A nanobody against a dinitrogenase iron-molybdenum cofactor biosynthesis protein

The target is this protein from Bacillota, or possibly one domain of it: MKIAIPVDENKAETSVCVSFGRAPYFMLYDTDNNQMDYIINTATEAQGGAGLKAAQLLVDNGADILLTVRCGQNAADVLKAANVKIYKTEYSGLNENLAAFWEGKLTLMTQFHAGFHGNQ

The binder starts as this nanobody of 124 residues: QVQLVESVGGLVQPGDSLRLSCAASGPTSSILAMAWFRQVPGKEREFVSHILFFGNTDYADSVEGRFTISRDSAKRTVYLQMNTLAPEDTAAYYCAANSTLYNILTSPSQYSSWGQGTLVTVSS

Co-folded model of the target and the binder:
């Protein structure tokens, strides 16, 4: 399965970016072959609807899981339509959230914000 | 701090099997990988096998097909089943753990926690 996480930097020890749609990178981790790829988030160039464009980017790259601080309703609708499950992060660090996800300690998101200008 | 304790090794004959275990304690929820390394006196520690927390495994070429790494997540324990042992497998075996993922995870410097080591001797 492929796990996507918005991150501040394209390196192994980095923080989860609090802004899903405006994160500079997504780390995409393939658990089947232990491959971590950092994808430049082109949605950051959007005047609006960044969250929606970021969601489509993750779908296009085959994400199965998203770990994020928050997610807008429009982005969530795109992700759910593609069977992407969304979990809420509990730690600032990338690796701490991956470990927590494996332990079953992260909560599935069921509530999403109405659109946020610049983050949709 | 994660603490790692290996099982007692042993003295065995060529062709024998031996199973090592490594029990992790402390803040084990931070562990993303566990591995076995081995060291012959006068040589550098060499990679034997690892298991990632999602279940992906890898082996050194010299042991692939003979050794199997496995995990019991409930007990925070990793095992190394060593079959068809040969004199060249004689070494101190070390359990290691880390909390940061890398694409290639075969270097001793990538592991932050280490066991004390256990001796496996295969008679010649």
């Amino acid at each position: 399965m492929k796990i996507a996480i918005p991150v501040d930097e394209n390196k192994a020890e980095t923080s989860v970016c609090v802004s899903f749609g405006r994160a500079p990178y997504f780390m995409l981790y393939d658990t089947d072959n232990n491959q971590m790829d950092y994808i430049i988030n082109t949605a950051t160039e959007a005047q609006g609807g960044a969250g929606l464009k970021a969601a489509q980017l993750l779908v296009d790259n085959g994400a199965d899981i998203l770990l994020t601080v928050r997610c807008g309703q429009n982005a969530a609708d795109v992700l759910k339509a593609a069977n992407v499950k969304i979990y809420k992060t509990e730690y600032s660090g990338l690796n701490e959230n991956l470990a927590a996800f494996w332990e079953g300690k992260l909560t599935l998101m069921t509530q999403f914000h109405a659109g946020f200008h610049g983050n949709q | 701090q994660v603490q790692l304790v290996e099982s007692v090794g042993g003295l065995v004959q060529p062709g024998d099997s031996l199973r090592l275990s490594c029990a992790a304690s402390g803040p084990t929820s931070s562990i993303l990988a566990m591995a076995w390394f081995r060291q012959v006196p006068g040589k550098e520690r060499e990679f034997v096998s690892h298991i990632l927390f999602f279940g992906n495994t890898d082996y050194a070429d010299s042991v692939e097909g003979r050794f199997t790494i496995s995990r019991d997540s409930a007990k925070r324990t990793v095992y190394l089943q060593m079959n068809t042992l040969a004199p060249e497998d004689t070494a101190a075996y070390y359990c290691a753990a880390n909390s940061t993922l890398y694409n290639i995870l075969t270097s001793p410097s990538q592991y932050s926690s280490w066991g004390q080591g256990t001796l496996v001797t295969v008679s010649s």

The site spans a target helix carrying Asn95, Leu98, Ala99, Trp102 and Glu103, the stretch of strand and loop from Tyr29 to Met36, and the nearby Ile3, Ala12 and Glu13. All three of the nanobody's binding loops, CDR1, CDR2 and CDR3, reach it. Residues are numbered sequentially along each chain, without an antibody numbering scheme. Every structure and binding outcome here comes from computation, and none has been measured.

What does Ser99Thr do in the binder's CDR3? It ranks far worse than the starting design. Ser99 only grazes the target's Asn95, and with the added methyl group the nanobody can no longer be placed reliably on the target. So slight a contact does not explain so large a drop.

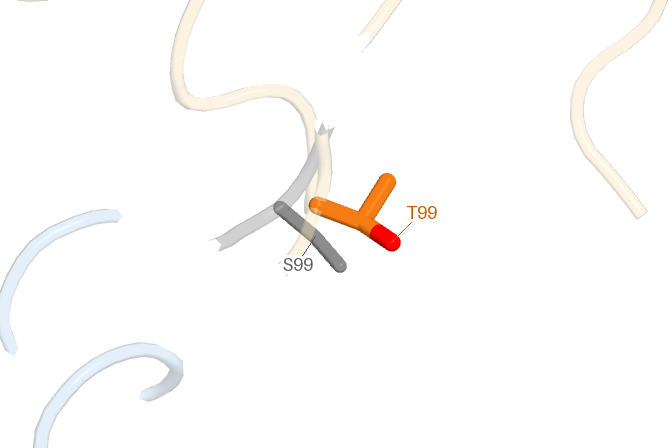
Ser99Thr overlaid on the earlier pose, with no target residue near enough to draw; in the close-ups the old side chain is gray, the new one orange and target residues blue. The close-ups each come from a single predicted structure, whose polar contacts are dashed; only those that persist from model to model count as bonds in the text.

How does Thr100Asn fare, one position along? Predicted binding is greatly reduced. The binder's Thr100 sits against the target's Ala12, Glu13 and Asn95 and hydrogen-bonds to Glu13, whereas the variant has no dependable binding arrangement. Asparagine can also form hydrogen bonds, so the trouble may be the loss of threonine's compact, branched shape.

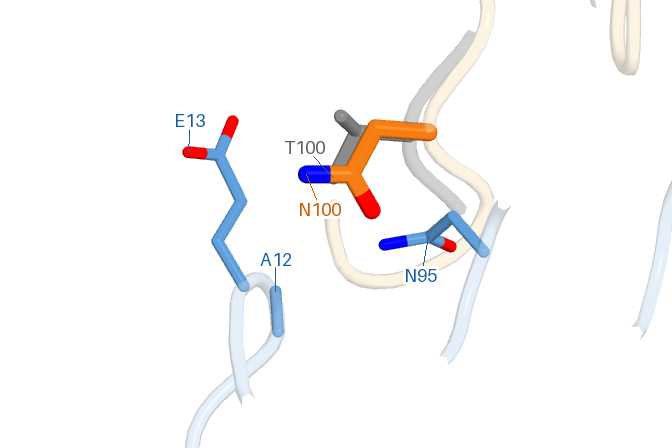
Thr100Asn overlaid on the earlier pose, with target Ala12, Glu13 and Asn95.

What comes of Leu32Gln in CDR1? The edit is expected to hurt badly. The binder's Leu32 lies along the target helix, touching Asn95, Leu98 and Ala99, and with glutamine the model cannot settle on a complex. A polar amide is probably a poor partner for the nonpolar surface of Leu98 and Ala99.

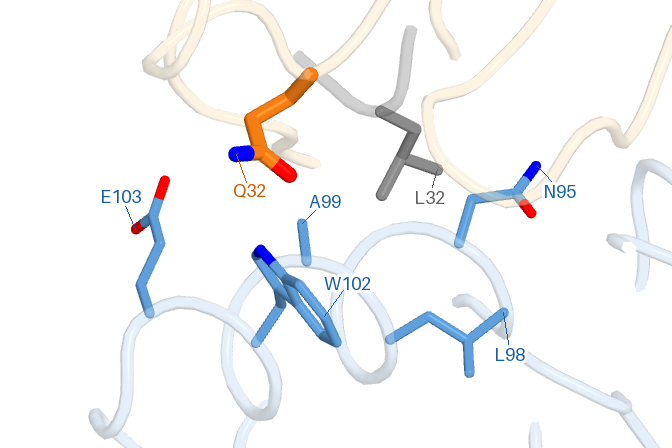
Leu32Gln beside target Asn95, Leu98, Ala99, Trp102 and Glu103.

What is the effect of Leu101Tyr in CDR3? The modelled interface deteriorates sharply. The binder's Leu101 rests against the target's Tyr29 and Met36 while its backbone hydrogen-bonds to Asn95. The tyrosine variant's position is too uncertain to read contacts from, but a long, rigid ring may not fit where leucine does.

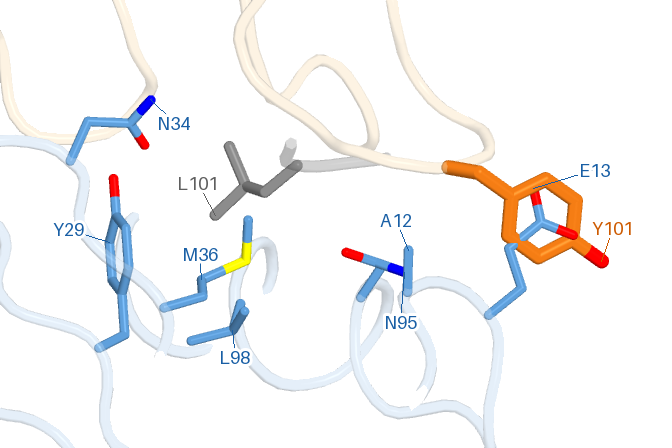
Leu101Tyr overlaid on the earlier pose, with target residues including Tyr29, Met36 and Asn95.

What if the binder takes Thr100Tyr? This ranks far worse than the starting design. No trustworthy complex emerges to replace the one in which threonine meets the target's Ala12, Glu13 and Asn95. Tyrosine keeps a hydroxyl but holds it at the end of a large ring, which again suggests that size and shape matter here.

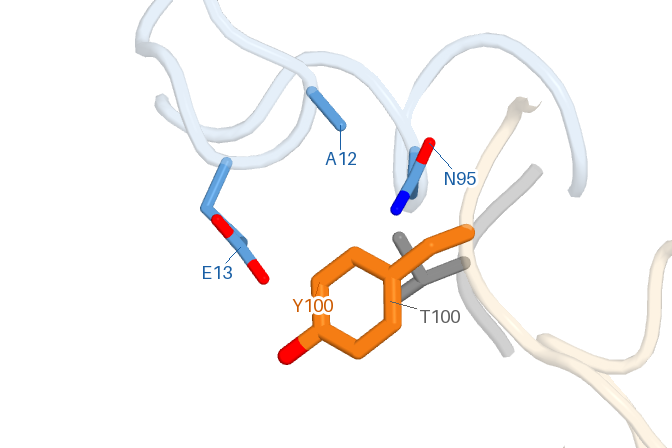
Thr100Tyr with target Ala12, Glu13 and Asn95.

Where does Leu52Pro in CDR2 leave the design? It is predicted to weaken binding severely. The binder's Leu52 leans on the target's Asn34, and the proline variant finds no convincing placement. Proline restricts the backbone and removes its amide hydrogen, so it may distort the loop as well as give up that contact.

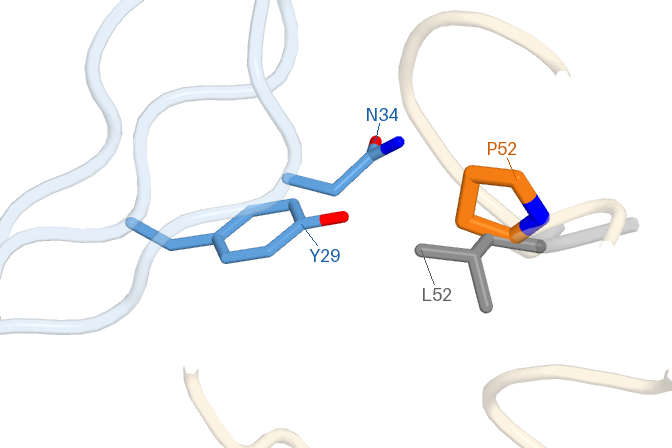
Leu52Pro near target Tyr29 and Asn34.

How does the binder respond to Phe53Lys, next in the same loop? Predicted binding falls a long way. Phe53 touches the target's Trp102 and hydrogen-bonds to it through the backbone, while with lysine the pose becomes unreliable. One possible reason is the cost of bringing a long, charged side chain up to a largely hydrophobic part of the helix.

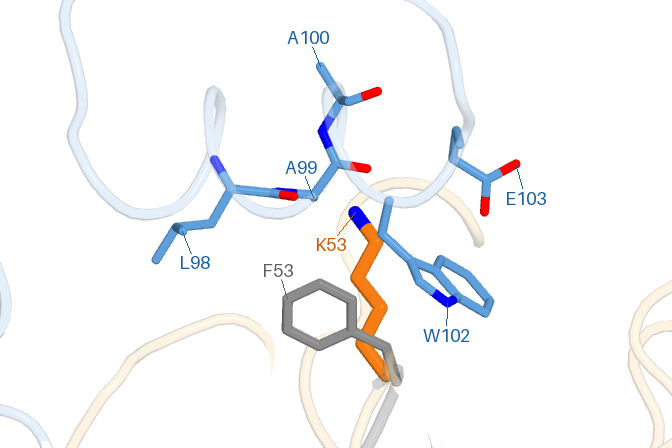
Phe53Lys overlaid on the earlier pose, with target residues including Leu98, Trp102 and Glu103.

What does Phe54Trp bring to CDR2? Predicted binding is essentially unchanged, and the starting design stays in place. The binder's Phe54 nestles among the target's Ile3, Tyr29, Thr31 and Trp102. Tryptophan keeps these partners and also reaches Met1 and Phe101. The patch seems to accept either aromatic ring, with no clear reward for the larger one.

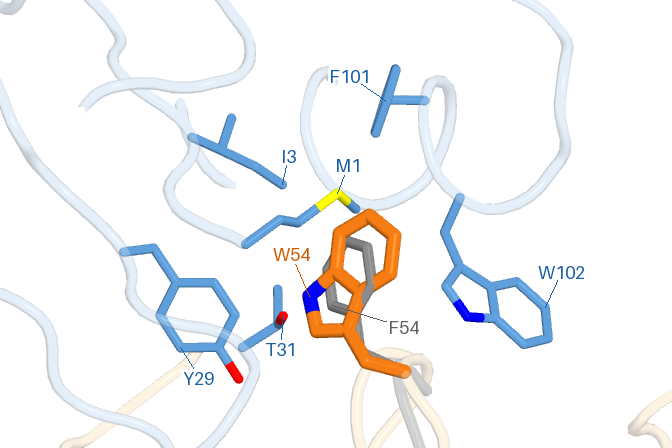
Phe54Trp among target Met1, Ile3, Tyr29, Thr31, Phe101 and Trp102.

What follows from Asn103Ser in CDR3? The design ranks far worse. The binder's Asn103 lies against the target's Met36 and hydrogen-bonds to that residue's backbone, while its own backbone bonds to Asn34. The serine variant cannot be positioned with any certainty, perhaps because its shorter side chain does not reach the edge of the target strand.

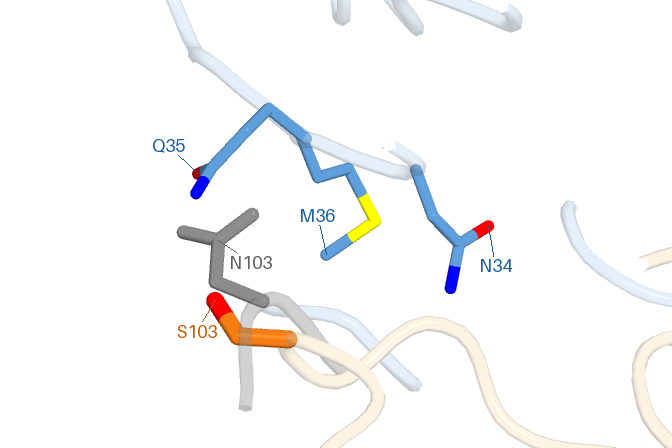
Asn103Ser beside target Asn34, Gln35 and Met36.

And Asn103His, at the same position? This too is expected to hurt greatly. The links to the target's Asn34 and Met36 give way to an ill-defined complex. Histidine can donate and accept hydrogen bonds, but its ring is bulkier and presents them differently. Together with serine, it suggests that the strand needs asparagine's particular length and geometry.

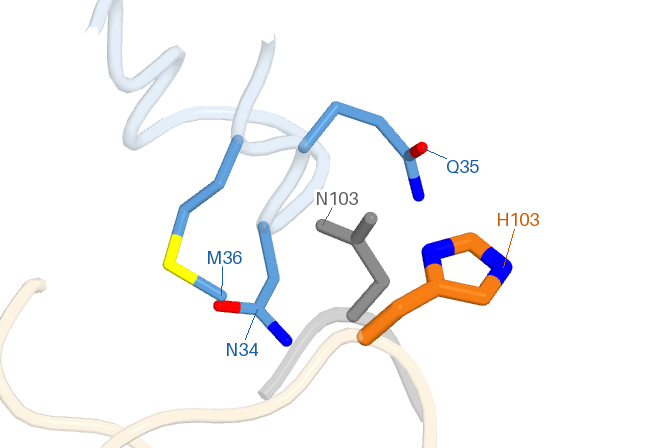
Asn103His overlaid on the earlier pose, with target Asn34, Gln35 and Met36.

What happens with Thr100Val in the binder? It ranks better and becomes the best design so far. Valine stays against the target's Ala12, Glu13 and Asn95 but gives up the hydrogen bond to Glu13. Elsewhere, the binder's Phe53 now touches the target's Tyr29, and its Asn56 bonds to the backbone of Thr31. Valine has nearly threonine's shape, which asparagine and tyrosine lack, so a small branched side chain appears to count for more than the hydrogen bond.

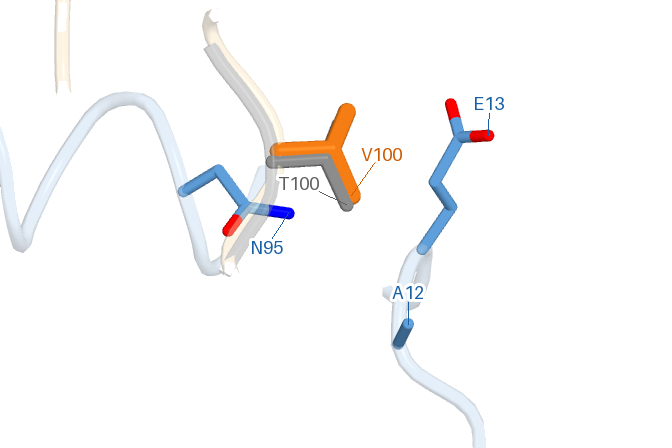
Thr100Val with target Ala12, Glu13 and Asn95.

With Val100 carried forward, how does Leu101Met compare? Predicted binding is reduced. Methionine keeps leucine's contacts with the target's Tyr29 and Met36 and the backbone bond to Asn95, so the contacts do not account for the decline. A flexible, unbranched chain may simply fill this space less snugly than leucine.

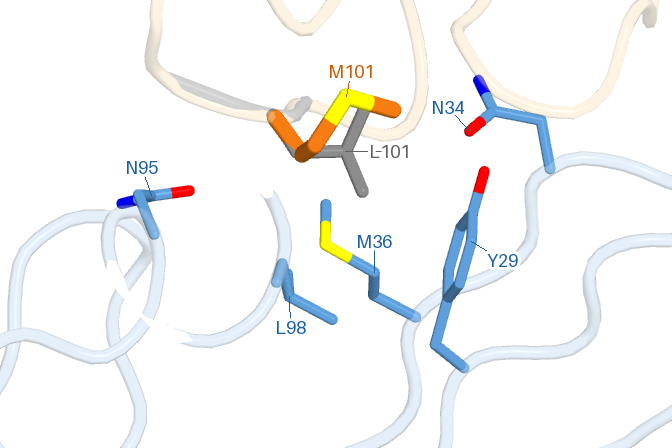
Leu101Met with target Tyr29, Asn34, Met36, Asn95 and Leu98.

What does Phe54Gly mean for the interface? The modelled interface deteriorates. In the best design so far, the binder's Phe54 touches the target's Met1, Ile3, Tyr29, Thr31, Phe101 and Trp102, whereas glycine merely brushes Trp102. The neighbouring Phe53 also loses its packing against the target's Tyr29, Leu98 and Trp102, although the binder's Leu32 gains contact with Leu98. The ring at 54 probably both covers the patch and steadies its loop.

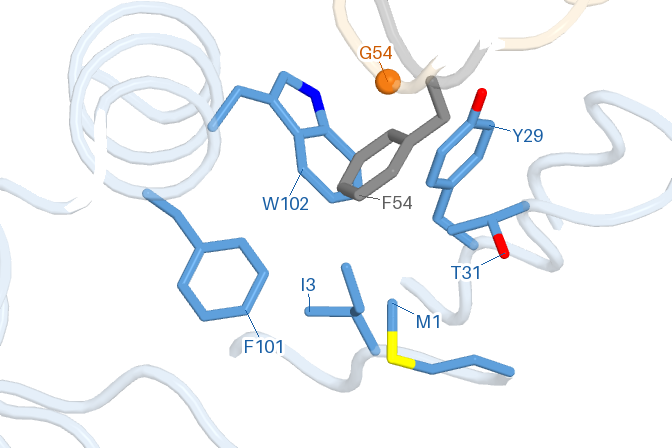
Phe54Gly with target Met1, Ile3, Tyr29, Thr31, Phe101 and Trp102.

How does Ser99Thr behave now that the binder carries Val100? It ranks about the same as the best design so far and is not kept. Serine and threonine both make only glancing contact with the target's Asn95. The contrast with the first round shows that an edit's predicted effect can depend on the sequence around it.

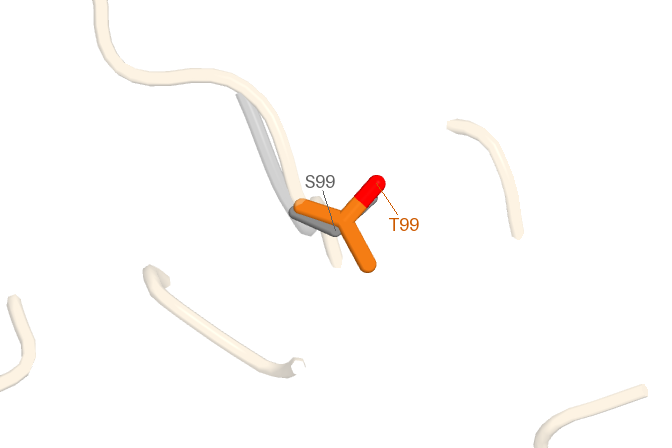
Ser99Thr, with no target residue near enough to draw.

What does Ser30Trp change in CDR1? It is predicted to strengthen binding, and it is carried forward alongside Val100. The binder's Ser30 hardly reaches the target's Ala99, while tryptophan lies against Tyr91, Glu96 and Ala99. The broad ring covers surface that serine leaves unused, which plausibly outweighs the loss, in this model, of the backbone bond from the binder's Asn103 to the target's Asn34.

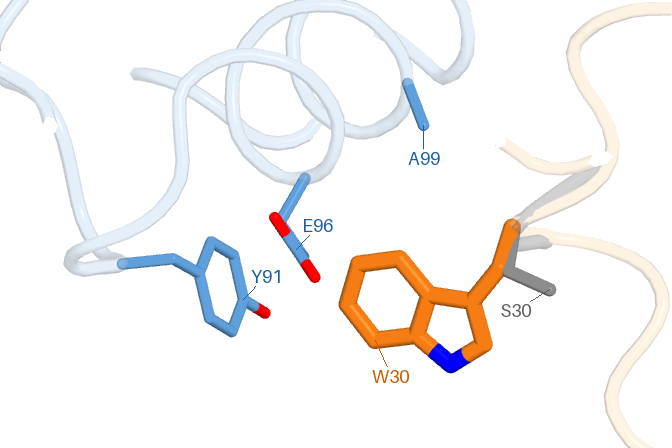
Ser30Trp beside target Tyr91, Glu96 and Ala99.

What is the result of Phe53Ala in CDR2? The modelled interface improves, making this the best design so far. The binder's Phe53 touches the target's Tyr29, Leu98 and Trp102, with a backbone bond to Trp102, and alanine keeps only the packing against Trp102. The binder's Ser29 also loses touch with the target's Glu103. In exchange, the binder's Asn56 meets Asn33 and bonds to the backbone of Asn34, and its framework Lys75 bonds to the backbone of Trp102. A small, uncharged side chain may let the neighbours settle closer, which the long lysine tried earlier would be unlikely to allow.

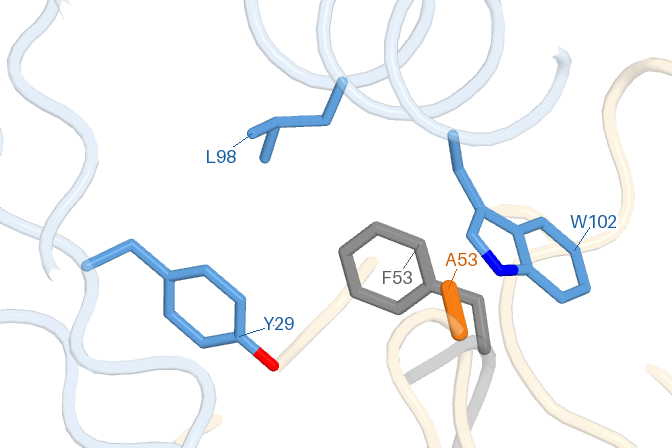
Phe53Ala with target Tyr29, Leu98 and Trp102.

What does Ser99Thr do in a binder with Trp30, Ala53 and Val100? Predicted binding is about level, so serine stays. Either side chain only skims the target's Asn95, and the extra methyl finds no new partner on the target.

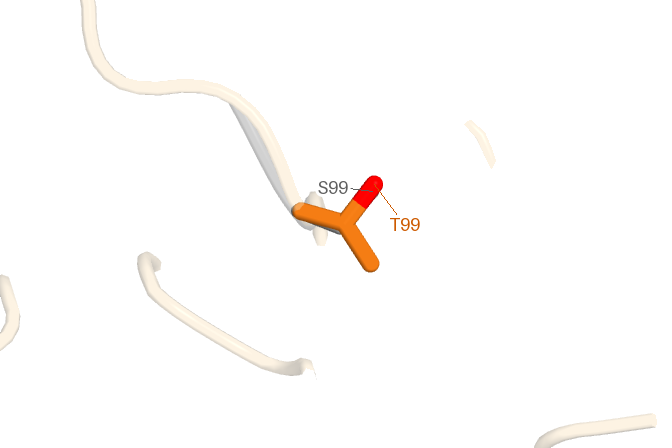
Ser99Thr, again with no target residue close enough to show.

How does Phe54Thr turn out in the same binder? It ranks far worse. Threonine still touches the target's Tyr29, Thr31 and Trp102 but loses phenylalanine's reach to Met1, Ile3 and Phe101. The binder's Asn56 also loses its contacts with Asn33 and Asn34, including the bond to the Asn34 backbone. As with glycine, a small residue seems unable to stand in for an aromatic ring on this hydrophobic patch.

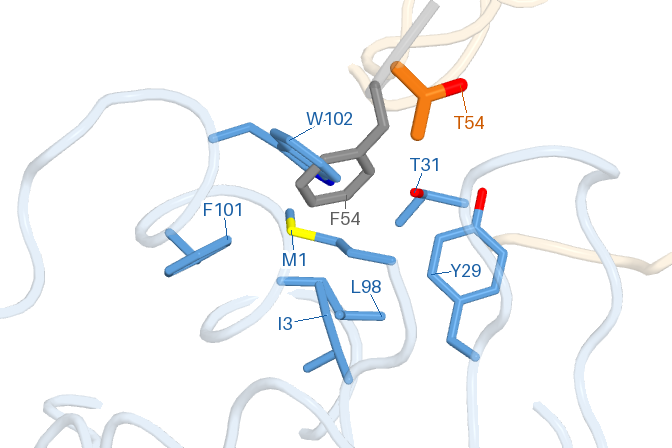
Phe54Thr with target Met1, Ile3, Tyr29, Thr31, Leu98, Phe101 and Trp102.

Which design comes out best overall? It is the one carrying Ser30Trp/Phe53Ala/Thr100Val, which ranks far better than the start and has a confidently predicted interface: QVQLVESVGGLVQPGDSLRLSCAASGPTSWILAMAWFRQVPGKEREFVSHILAFGNTDYADSVEGRFTISRDSAKRTVYLQMNTLAPEDTAAYYCAANSVLYNILTSPSQYSSWGQGTLVTVSS

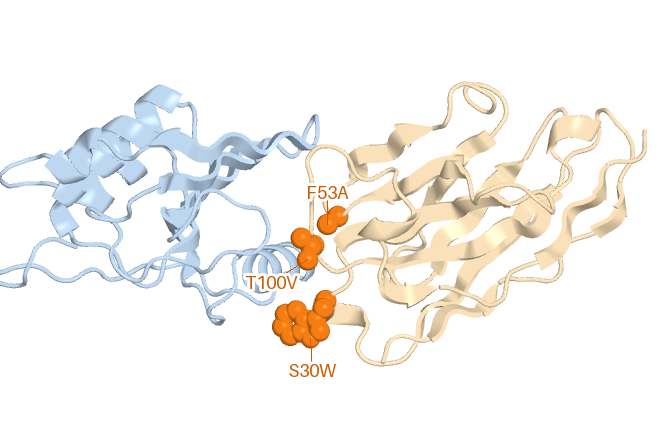
The whole final complex, with the target pale blue, the binder pale orange and the side chains that differ from the start as orange spheres.

What, then, does this target want from a binder? In CDR2, the predictions favor an aromatic ring at 54, phenylalanine or tryptophan, on the target patch around Ile3, Tyr29, Phe101 and Trp102. Beside it they favor alanine at 53, with Leu52 retained and Asn56 bonding to the target backbone at Asp32 and Asn34. In CDR1 they favor tryptophan at 30, against the target's Tyr91 and Glu96, and nonpolar leucine at 32 on the helix. The framework's Lys75 bond to Trp102 and Arg76 salt bridge with Glu103 add to the modelled interface, though no round edits either.

In CDR3, the predictions favor a small branched residue at 100, valine over threonine, and leucine at 101 against the target's Tyr29 and Met36. The backbones of the binder's Tyr102 and Asn103 bond to the target's Asn34 in the final model, and asparagine is the preferred side chain at 103, facing Met36. Threonine at 99 offers no predicted gain.

The predictions argue against glutamine at binder position 32, proline at 52, lysine at 53, glycine or threonine at 54, asparagine or tyrosine at 100, tyrosine or methionine at 101, and serine or histidine at 103.